# Fitting a helical minibinder to a GntR-type domain

This site posed a mixed chemical problem: a binder had to cover small nonpolar patches while satisfying exposed loop backbone, several side-chain amides and a scattering of arginines. The target was an HTH gntR-type domain-containing protein from Bacillota.

Target sequence: MNYNAEMPIYLQVIHDLKKKMIQGKILPGEKLPSNRELAVLYKINQNTAARIYREMETHGYCYTKRGIGTFVMEEETMFETIKKEMAEELLSSFIHEMQDLGFEKDDIISKIADYKEERR

Starting minibinder, 85 residues: MEENEEIREAIEEALAELEAIDEDVSEGLYAAHEALMRELRRSKDPEERREIRRELRRLNRKMFDFDQASFEADEFLEEQLEAVE

Structure prediction before any mutation:
Amino acid sequence: MNYNAEMPIYLQVIHDLKKKMIQGKILPGEKLPSNRELAVLYKINQNTAARIYREMETHGYCYTKRGIGTFVMEEETMFETIKKEMAEELLSSFIHEMQDLGFEKDDIISKIADYKEERR
Amino acid sequence: MEENEEIREAIEEALAELEAIDEDVSEGLYAAHEALMRELRRSKDPEERREIRRELRRLNRKMFDFDQASFEADEFLEEQLEAVE
């Protein structure tokens, strides 16, 4: 995994896990890797892995069964909520960065409308 | 045999110490990050917000560097532990 050094690692891993949930690669009720397994998988220290699961638990994305492991919440509507939240975060970040470059909202809308997809 | 056991115990003690250091440093870094995020949420002054964001970027870099150094140190000690076995 290539990490952006300008962003906390734990948020980048949470973002990747949320993407996998939206893509159906991680399912509701599925057992997530242990802290140690997550640390190896993402090449992060174990305290960062523990922080990731605490943050996800606080947001209601997962829960821990003591002595058994950490599991994705079983409510399917959660994945639609995650998708909406991620889209809003991307949109907010994009708009703020465009405004920092001096573009007004109407200019941003025009650029989106004129944008040509290159592939995929 | 006795010397291998002493080496193993020393490596295991180093791993435990690394984990304790990781926990203490990480707690401090995350607390600082949360404090800066709280200041950013409360601030309405554009110049103040820009300065807080600048501090957040510096802190994020230190958090990244610490995590990677800690991960690499842990991996090295685990490899040494396996070599003793």
């Amino acid at each position: 995994m290539n990490y952006n050094a300008e962003m906390p690692i734990y948020l980048q891993v949470i973002h990747d896990l949320k993407k996998k949930m939206i893509q159906g690669k991680i399912l509701p009720g599925e057992k997530l890797p242990s802290n140690r397994e997550l640390a190896v998988l993402y090449k992060i220290n174990q305290n960062t892995a523990a922080r990731i699961y605490r943050e996800m638990e606080t947001h209601g994305y997962c829960y821990t069964k003591r002595g058994i492991g950490t599991f994705v919440m079983e409510e399917e509507t959660m994945f639609e909520t995650i998708k909406k939240e991620m889209a809003e975060e991307l949109l907010s970040s994009f708009i703020h960065e465009m405004q920092d470059l001096g573009f007004e909202k109407d200019d941003i809308i025009s650029k989106i409308a004129d944008y040509k997809e290159e592939r995929r | 045999m006795e010397e291998n056991e002493e080496i193993r115990e020393a490596i295991e003690e180093a791993l435990a110490e690394l984990e304790a250091i990781d926990e203490d440093v990480s707690e401090g870094l995350y607390a600082a990050h949360e404090a800066l995020m709280r200041e950013l949420r409360r601030s309405k002054d554009p110049e103040e917000r820009r300065e807080i964001r600048r501090e957040l970027r510096r802190l994020n870099r230190k958090m990244f560097d610490f995590d990677q150094a800690s991960f690499e140190a842990d991996e090295f000690l685990e490899e040494q532990l396996e070599a003793v076995e």

All structures and outcomes here were computed predictions, unchecked by experiment. Each candidate was made by mutating the reference, meaning the best binder so far, and was compared with it.

## 1. Arg61Glu/Gln68His

Arg61Glu/Gln68His was classed as neutral for predicted affinity, so the starting design remained the reference. On binder helix 2, position 61 rested against target Ala5 with either charge. His68 only grazed target Lys43, losing the glutamine's hydrogen bond to its backbone. New packing elsewhere, including binder Phe71 on target Val40, may have compensated.

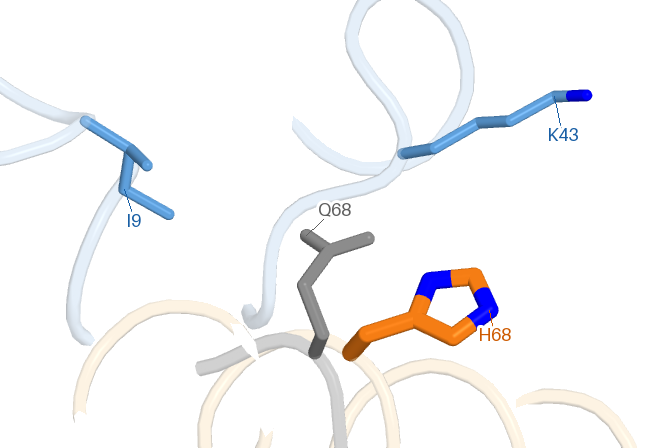
Gln68His near target Ile9 and Lys43, with the old side chain gray, the new one orange and target residues blue. Each close-up shows one of several predicted models, with close polar atoms joined by dashes; the text counts only contacts that most of the models share.

## 2. Asp22Ser/Glu78Asp

Applied to the reference, Asp22Ser/Glu78Asp was predicted to be binding-neutral and was not kept. Position 22, on helix 1, only brushed target Asn47 before and after. On helix 2, the shorter Asp78 preserved the salt bridge to target Arg36.

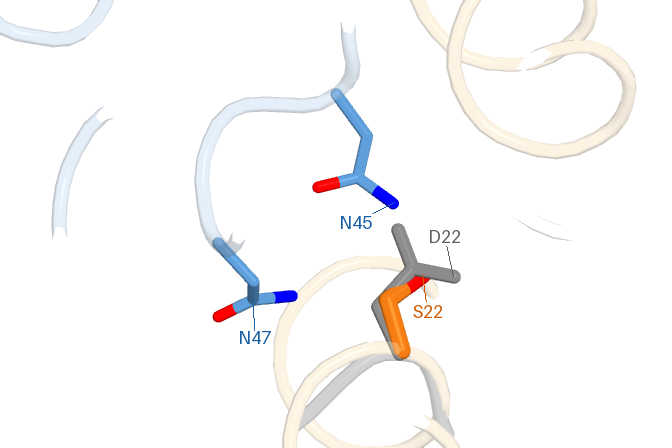
Asp22Ser beside target Asn45 and Asn47.

## 3. Tyr30Lys

The binder bearing Tyr30Lys was predicted to stick far worse than the reference. Tyr30, on helix 1, had lain against target Tyr10 and Arg51, and the mutant could not be placed reliably. Trading a ring for a flexible cation beside an arginine probably cost packing and added repulsion.

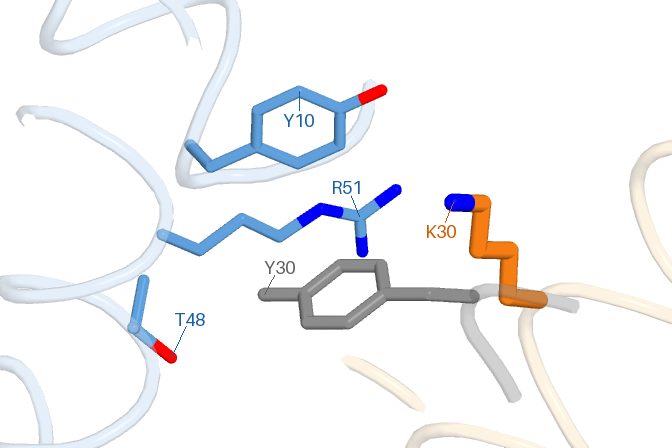
Tyr30Lys with target Tyr10, Thr48 and Arg51.

## 4. Asp67Asn/Glu78Asp

The modeled complex suggested that Asp67Asn/Glu78Asp loosened binding. Asp67, on helix 2, had hydrogen-bonded to target Thr48 and to both the backbone and side chain of target Asn45. Asn67 kept those bonds and added one to the target's Lys43 backbone, while binder Gln68 lost its own bond there. Asp78 no longer held target Arg36. Either mutation could have been responsible.

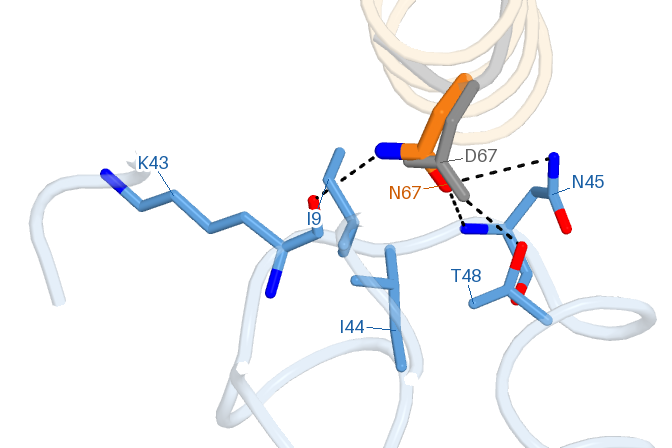
Asp67Asn among target Ile9, Lys43, Ile44, Asn45 and Thr48.

## 5. Asn60Thr/Gln68Val

Computed against the reference, Asn60Thr/Gln68Val was strongly negative for binding and gave no dependable pose. Both original helix 2 amides had bonded to target loop backbone, Asn60 at target Glu6 and Gln68 at target Lys43. The short, branched replacements plausibly could not supply those bonds, and both residue types tend to suit helices poorly.

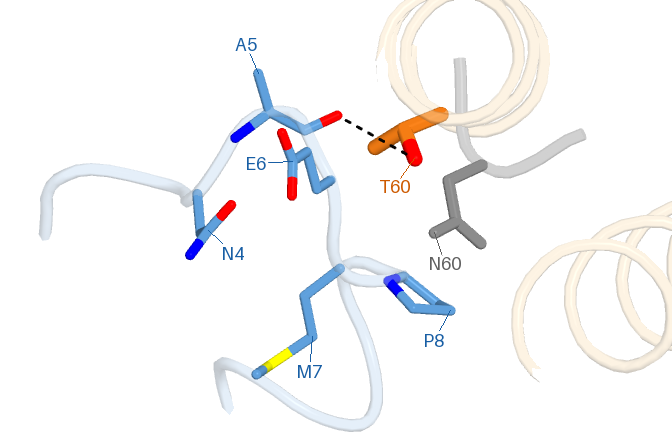
Asn60Thr beside target Asn4 through Pro8.

## 6. Glu23Met/Glu34Asp

Swapping in Glu23Met/Glu34Asp, both on helix 1, was expected to leave an equally good binder. Position 23 stayed at the fringe of target Asn47. Asp34 formed a salt bridge to target Arg51 where Glu34 had no consistent partner, but this brought no evident net gain, and the reference stood.

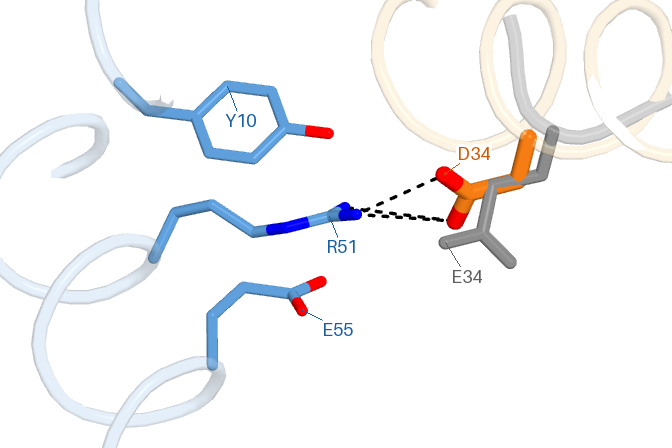
Glu34Asp with target Tyr10, Arg51 and Glu55.

## 7. Asp67Glu

Asp67Glu was classed as reducing predicted affinity. The longer acid still reached target Ile9 and Thr48 but lost the packing on target Ile44 and the bonds to target Asn45. New bonds elsewhere did not make up for it. With charge unchanged, the likely problem was carboxylate placement.

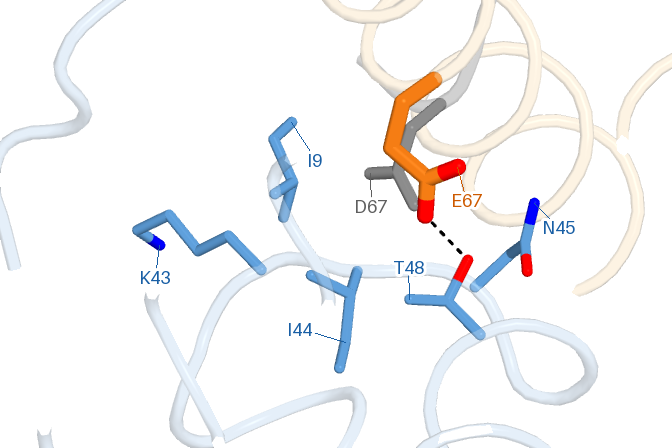
Asp67Glu among target Ile9, Ile44, Asn45 and Thr48.

## 8. Met63Glu

Applied to the reference, Met63Glu was predicted to favor binding, and this candidate became the new reference. Met63, on helix 2, had made no lasting target contact, whereas Glu63 settled against target Ile9. Binder Glu78 also gained packing on target Arg36. Target Ile9 sat at the start of a helix, where free backbone NH groups may have welcomed an acid.

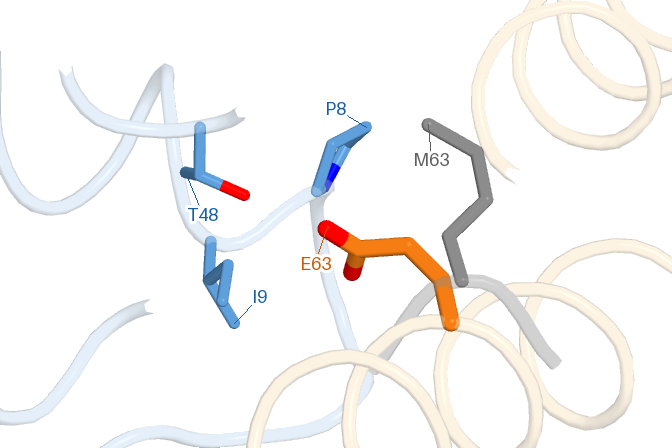
Met63Glu beside target Pro8, Ile9 and Thr48.

## 9. Asp67Asn

The binder bearing Asp67Asn was predicted to hold the target less well than the new reference. Asn67 bonded to the backbone of target Lys43 and Asn45 but lost the side-chain bonds to target Asn45 and Thr48. Since the amide is about the size of aspartate, this isolated change suggested that the site preferred a charged group with both oxygens accepting hydrogen bonds.

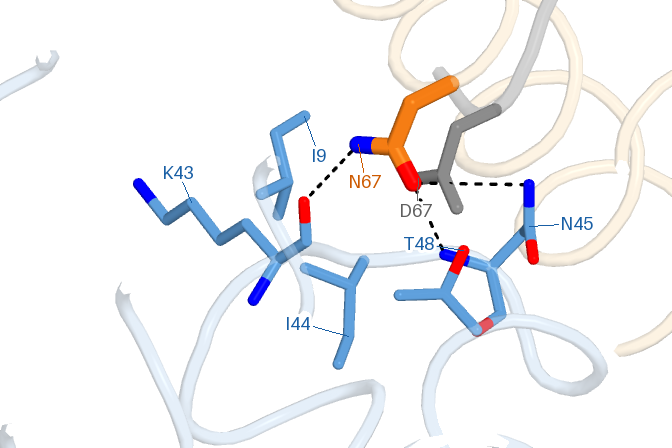
Asp67Asn with target Lys43, Asn45 and Thr48.

## 10. Tyr30Asp/Ser70Leu

Modeling suggested that Tyr30Asp/Ser70Leu greatly loosened binding, leaving no trustworthy pose to inspect. Aspartate removed the ring that had covered target Tyr10 and Arg51, while leucine added bulk on helix 2 where serine had met target Asn45. Lost packing, crowding or both could have explained it.

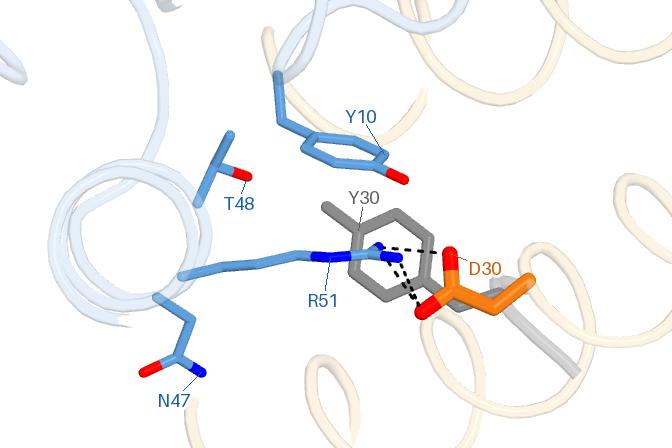
Tyr30Asp with target Tyr10, Asn47, Thr48 and Arg51.

## 11. Tyr30Ile/Glu78Phe

The computed outcome for Tyr30Ile/Glu78Phe was flat, and neither mutation was kept. Ile30 retained contact with target Arg51 but not target Tyr10. Phe78 lay against target Arg36, which lost its salt bridges to binder positions 74 and 78. Nonpolar packing apparently sufficed at both mutated positions, at least in combination.

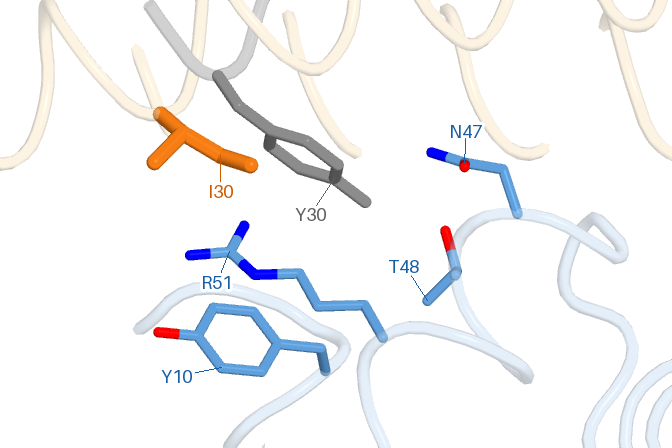
Tyr30Ile with target Tyr10, Asn47, Thr48 and Arg51.

## 12. Asp22Ile/His33Gln

Swapping in Asp22Ile/His33Gln was expected to give a stronger binder, and both helix 1 mutations joined the reference. Ile22 kept the packing on target Asn45 without the hydrogen bond that Asp22 had made in the outgoing reference. Gln33 replaced histidine against target Pro8. Binder Tyr30 gained a bond to target Thr48 and binder Met37 reached target Pro8, so the helix may have seated better, even though binder Glu34 approached the like-charged target Glu55.

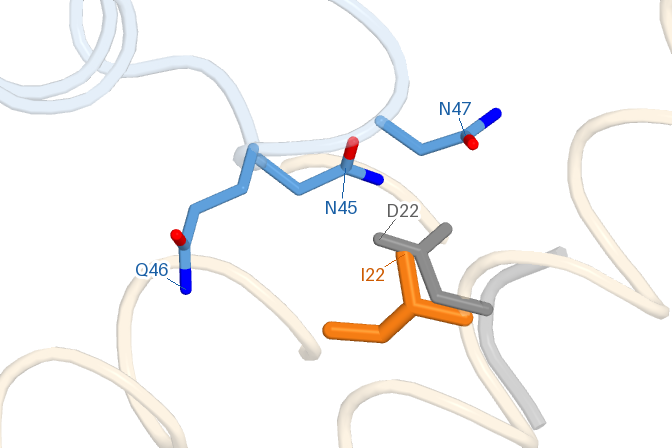
Asp22Ile beside target Asn45, Gln46 and Asn47.

## 13. Tyr30Phe/Asn60Gln

Tyr30Phe/Asn60Gln was classed as lowering predicted affinity. Phe30 preserved the ring packing but, lacking a hydroxyl, lost the hydrogen bonds to target Thr48. The longer Gln60 shifted its backbone bond from target Ala5 to Asn4 and left target Met7 and Pro8. The two losses could not be weighed separately.

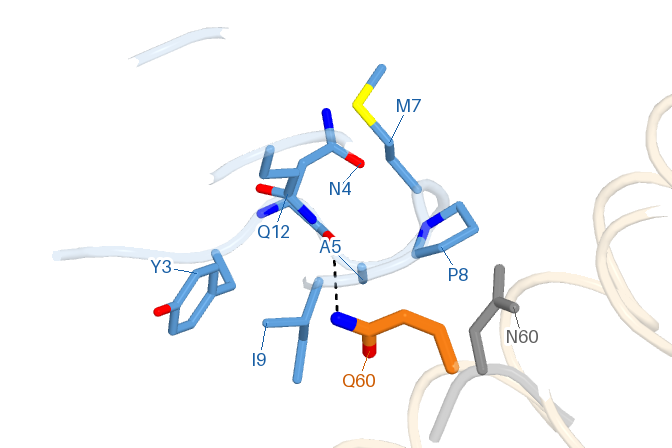
Asn60Gln near target Asn4, Ala5, Met7 and Pro8.

## 14. Glu23Lys/Gln33Met

Applied to the reference, Glu23Lys/Gln33Met was predicted to disfavor binding. The local contacts did not explain this: Lys23 engaged target Asn47 more fully, and Met33 still covered target Pro8. The cost may have been indirect, since binder Asn60 lost its bond to the target's Ala5 backbone and its packing on target Met7 and Pro8.

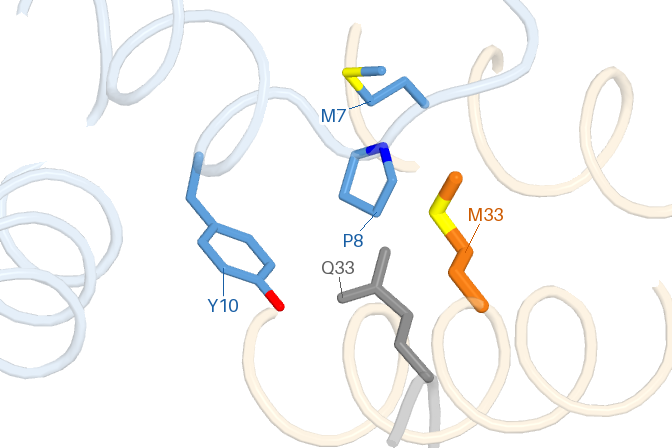
Gln33Met beside target Met7, Pro8 and Tyr10.

## 15. Phe64Tyr/Asp67Glu

The binder bearing Phe64Tyr/Asp67Glu was predicted to stick about as well as the reference, which stayed in place. On helix 2, Tyr64 met target Tyr3 and Ile9 as phenylalanine had. Unlike in candidate 7, Glu67 preserved the bonds to target Asn45 as well as Thr48, possibly explaining why it was tolerated here.

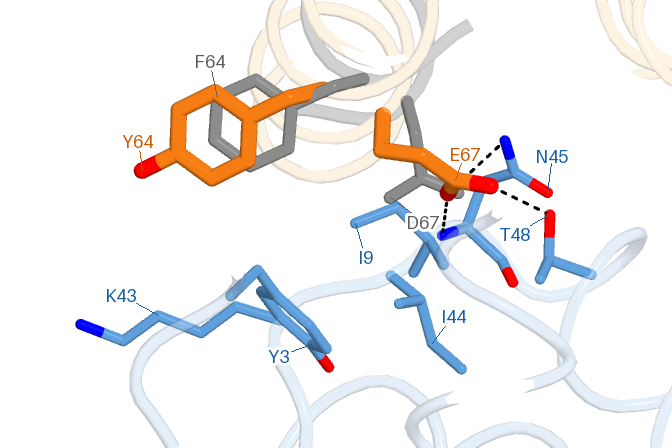
Phe64Tyr/Asp67Glu with target Tyr3, Ile9, Asn45 and Thr48.

## 16. Met37Asn/Glu63Val

The modeled complex suggested that Met37Asn/Glu63Val left binding about unchanged, and the pair was dropped. Asn37, on helix 1, gave up methionine's contacts with target Pro8 and Leu11. Val63 only skimmed target Ile9, whose backbone Glu63 had bonded in the reference. New bonds from binder Asn60 and Arg61 to the backbone of target Glu6 and Ala5 may have offset these losses.

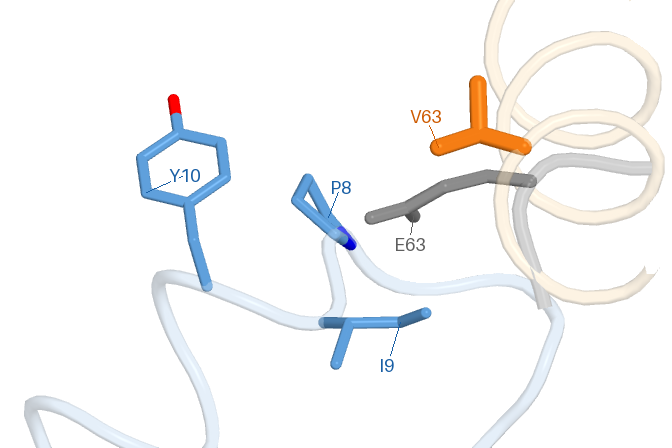
Glu63Val beside target Pro8, Ile9 and Tyr10.

## 17. Phe64Ile/Glu78Tyr

Computed against the reference, Phe64Ile/Glu78Tyr was positive for binding and was carried forward. Ile64 kept target Tyr3 and Ile9 as neighbors and added target Asn4 and Ala5. Tyr78 traded the salt bridge with target Arg36 for packing against it, plus a hydrogen bond to target Gln46. Closer loop packing, tyrosine's combination of ring and hydroxyl, or both could have supplied the gain.

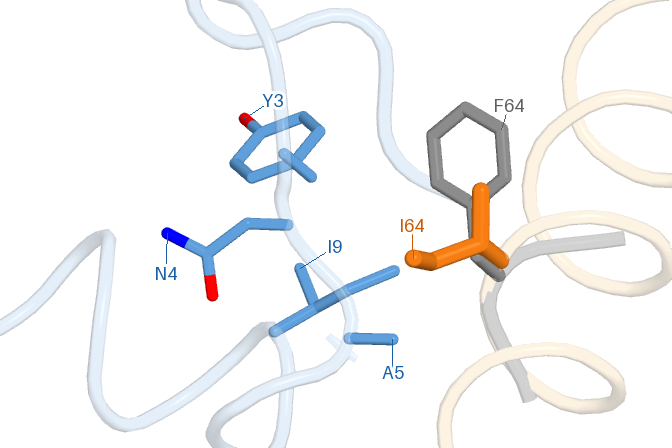
Phe64Ile among target Tyr3, Asn4, Ala5 and Ile9.

## 18. Asp74Gln

Swapping in Asp74Gln was expected to leave an equally good binder, so it was not adopted. Asp74, on helix 2, had hydrogen-bonded to target Gln46, whereas Gln74 leaned on that residue and bonded to its backbone. Binder Glu82 gained a salt bridge to target Arg36 while binder Glu27 lost its links to target Asn47 and Arg54, perhaps an even trade.

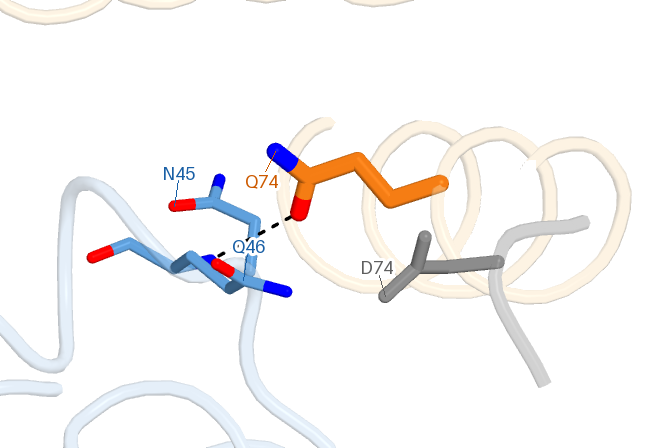
Asp74Gln beside target Asn45 and Gln46.

## The resulting design and the target's preferences

The best design was candidate 17, carrying Asp22Ile/His33Gln/Met63Glu/Phe64Ile/Glu78Tyr. It was predicted to bind far better than the start, with a confidently modeled interface.

Final sequence: MEENEEIREAIEEALAELEAIIEDVSEGLYAAQEALMRELRRSKDPEERREIRRELRRLNRKEIDFDQASFEADEFLYEQLEAVE

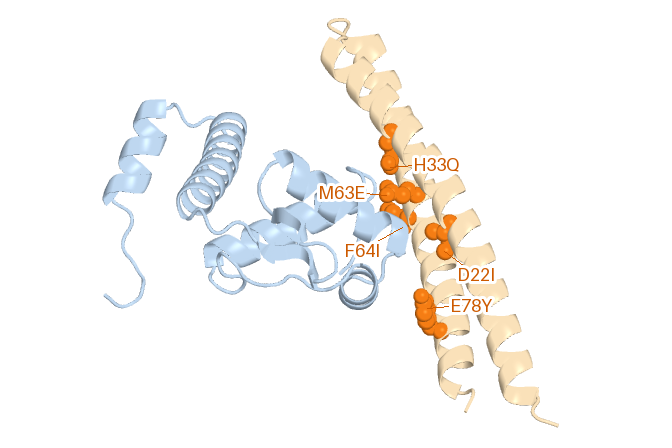
The final complex, with the target pale blue, the binder pale orange and side chains that differ from the start as orange spheres.

The predictions favored precisely placed polar groups on binder helix 2. Asp67 was the most dependable partner for target Asn45 and Thr48, and Asn60 held the backbone of the target's N-terminal loop. Glu63, against target Ile9, was the only gain isolated by a single mutation, although it proved replaceable in one pairing.

Around these, the models favored uncharged packing residues. Binder Tyr30 covered target Arg51 while bonding to target Thr48, and binder Phe71, never mutated, covered target Val40, Lys43 and Ile44. The binder's Ile22 with Gln33, and Ile64 with Tyr78, were supported only as pairs.

The predictions argued against a charge at binder position 30, against asparagine at 67, and against glutamate there unless it kept the bonds to target Asn45. Both replacements of binder Asn60 also fared poorly, though each came with a second mutation. Salt bridges to the target's arginines came and went with little predicted effect, so the better-supported course was to preserve the hydrogen bonds at binder positions 60 and 67 and pack closely around them.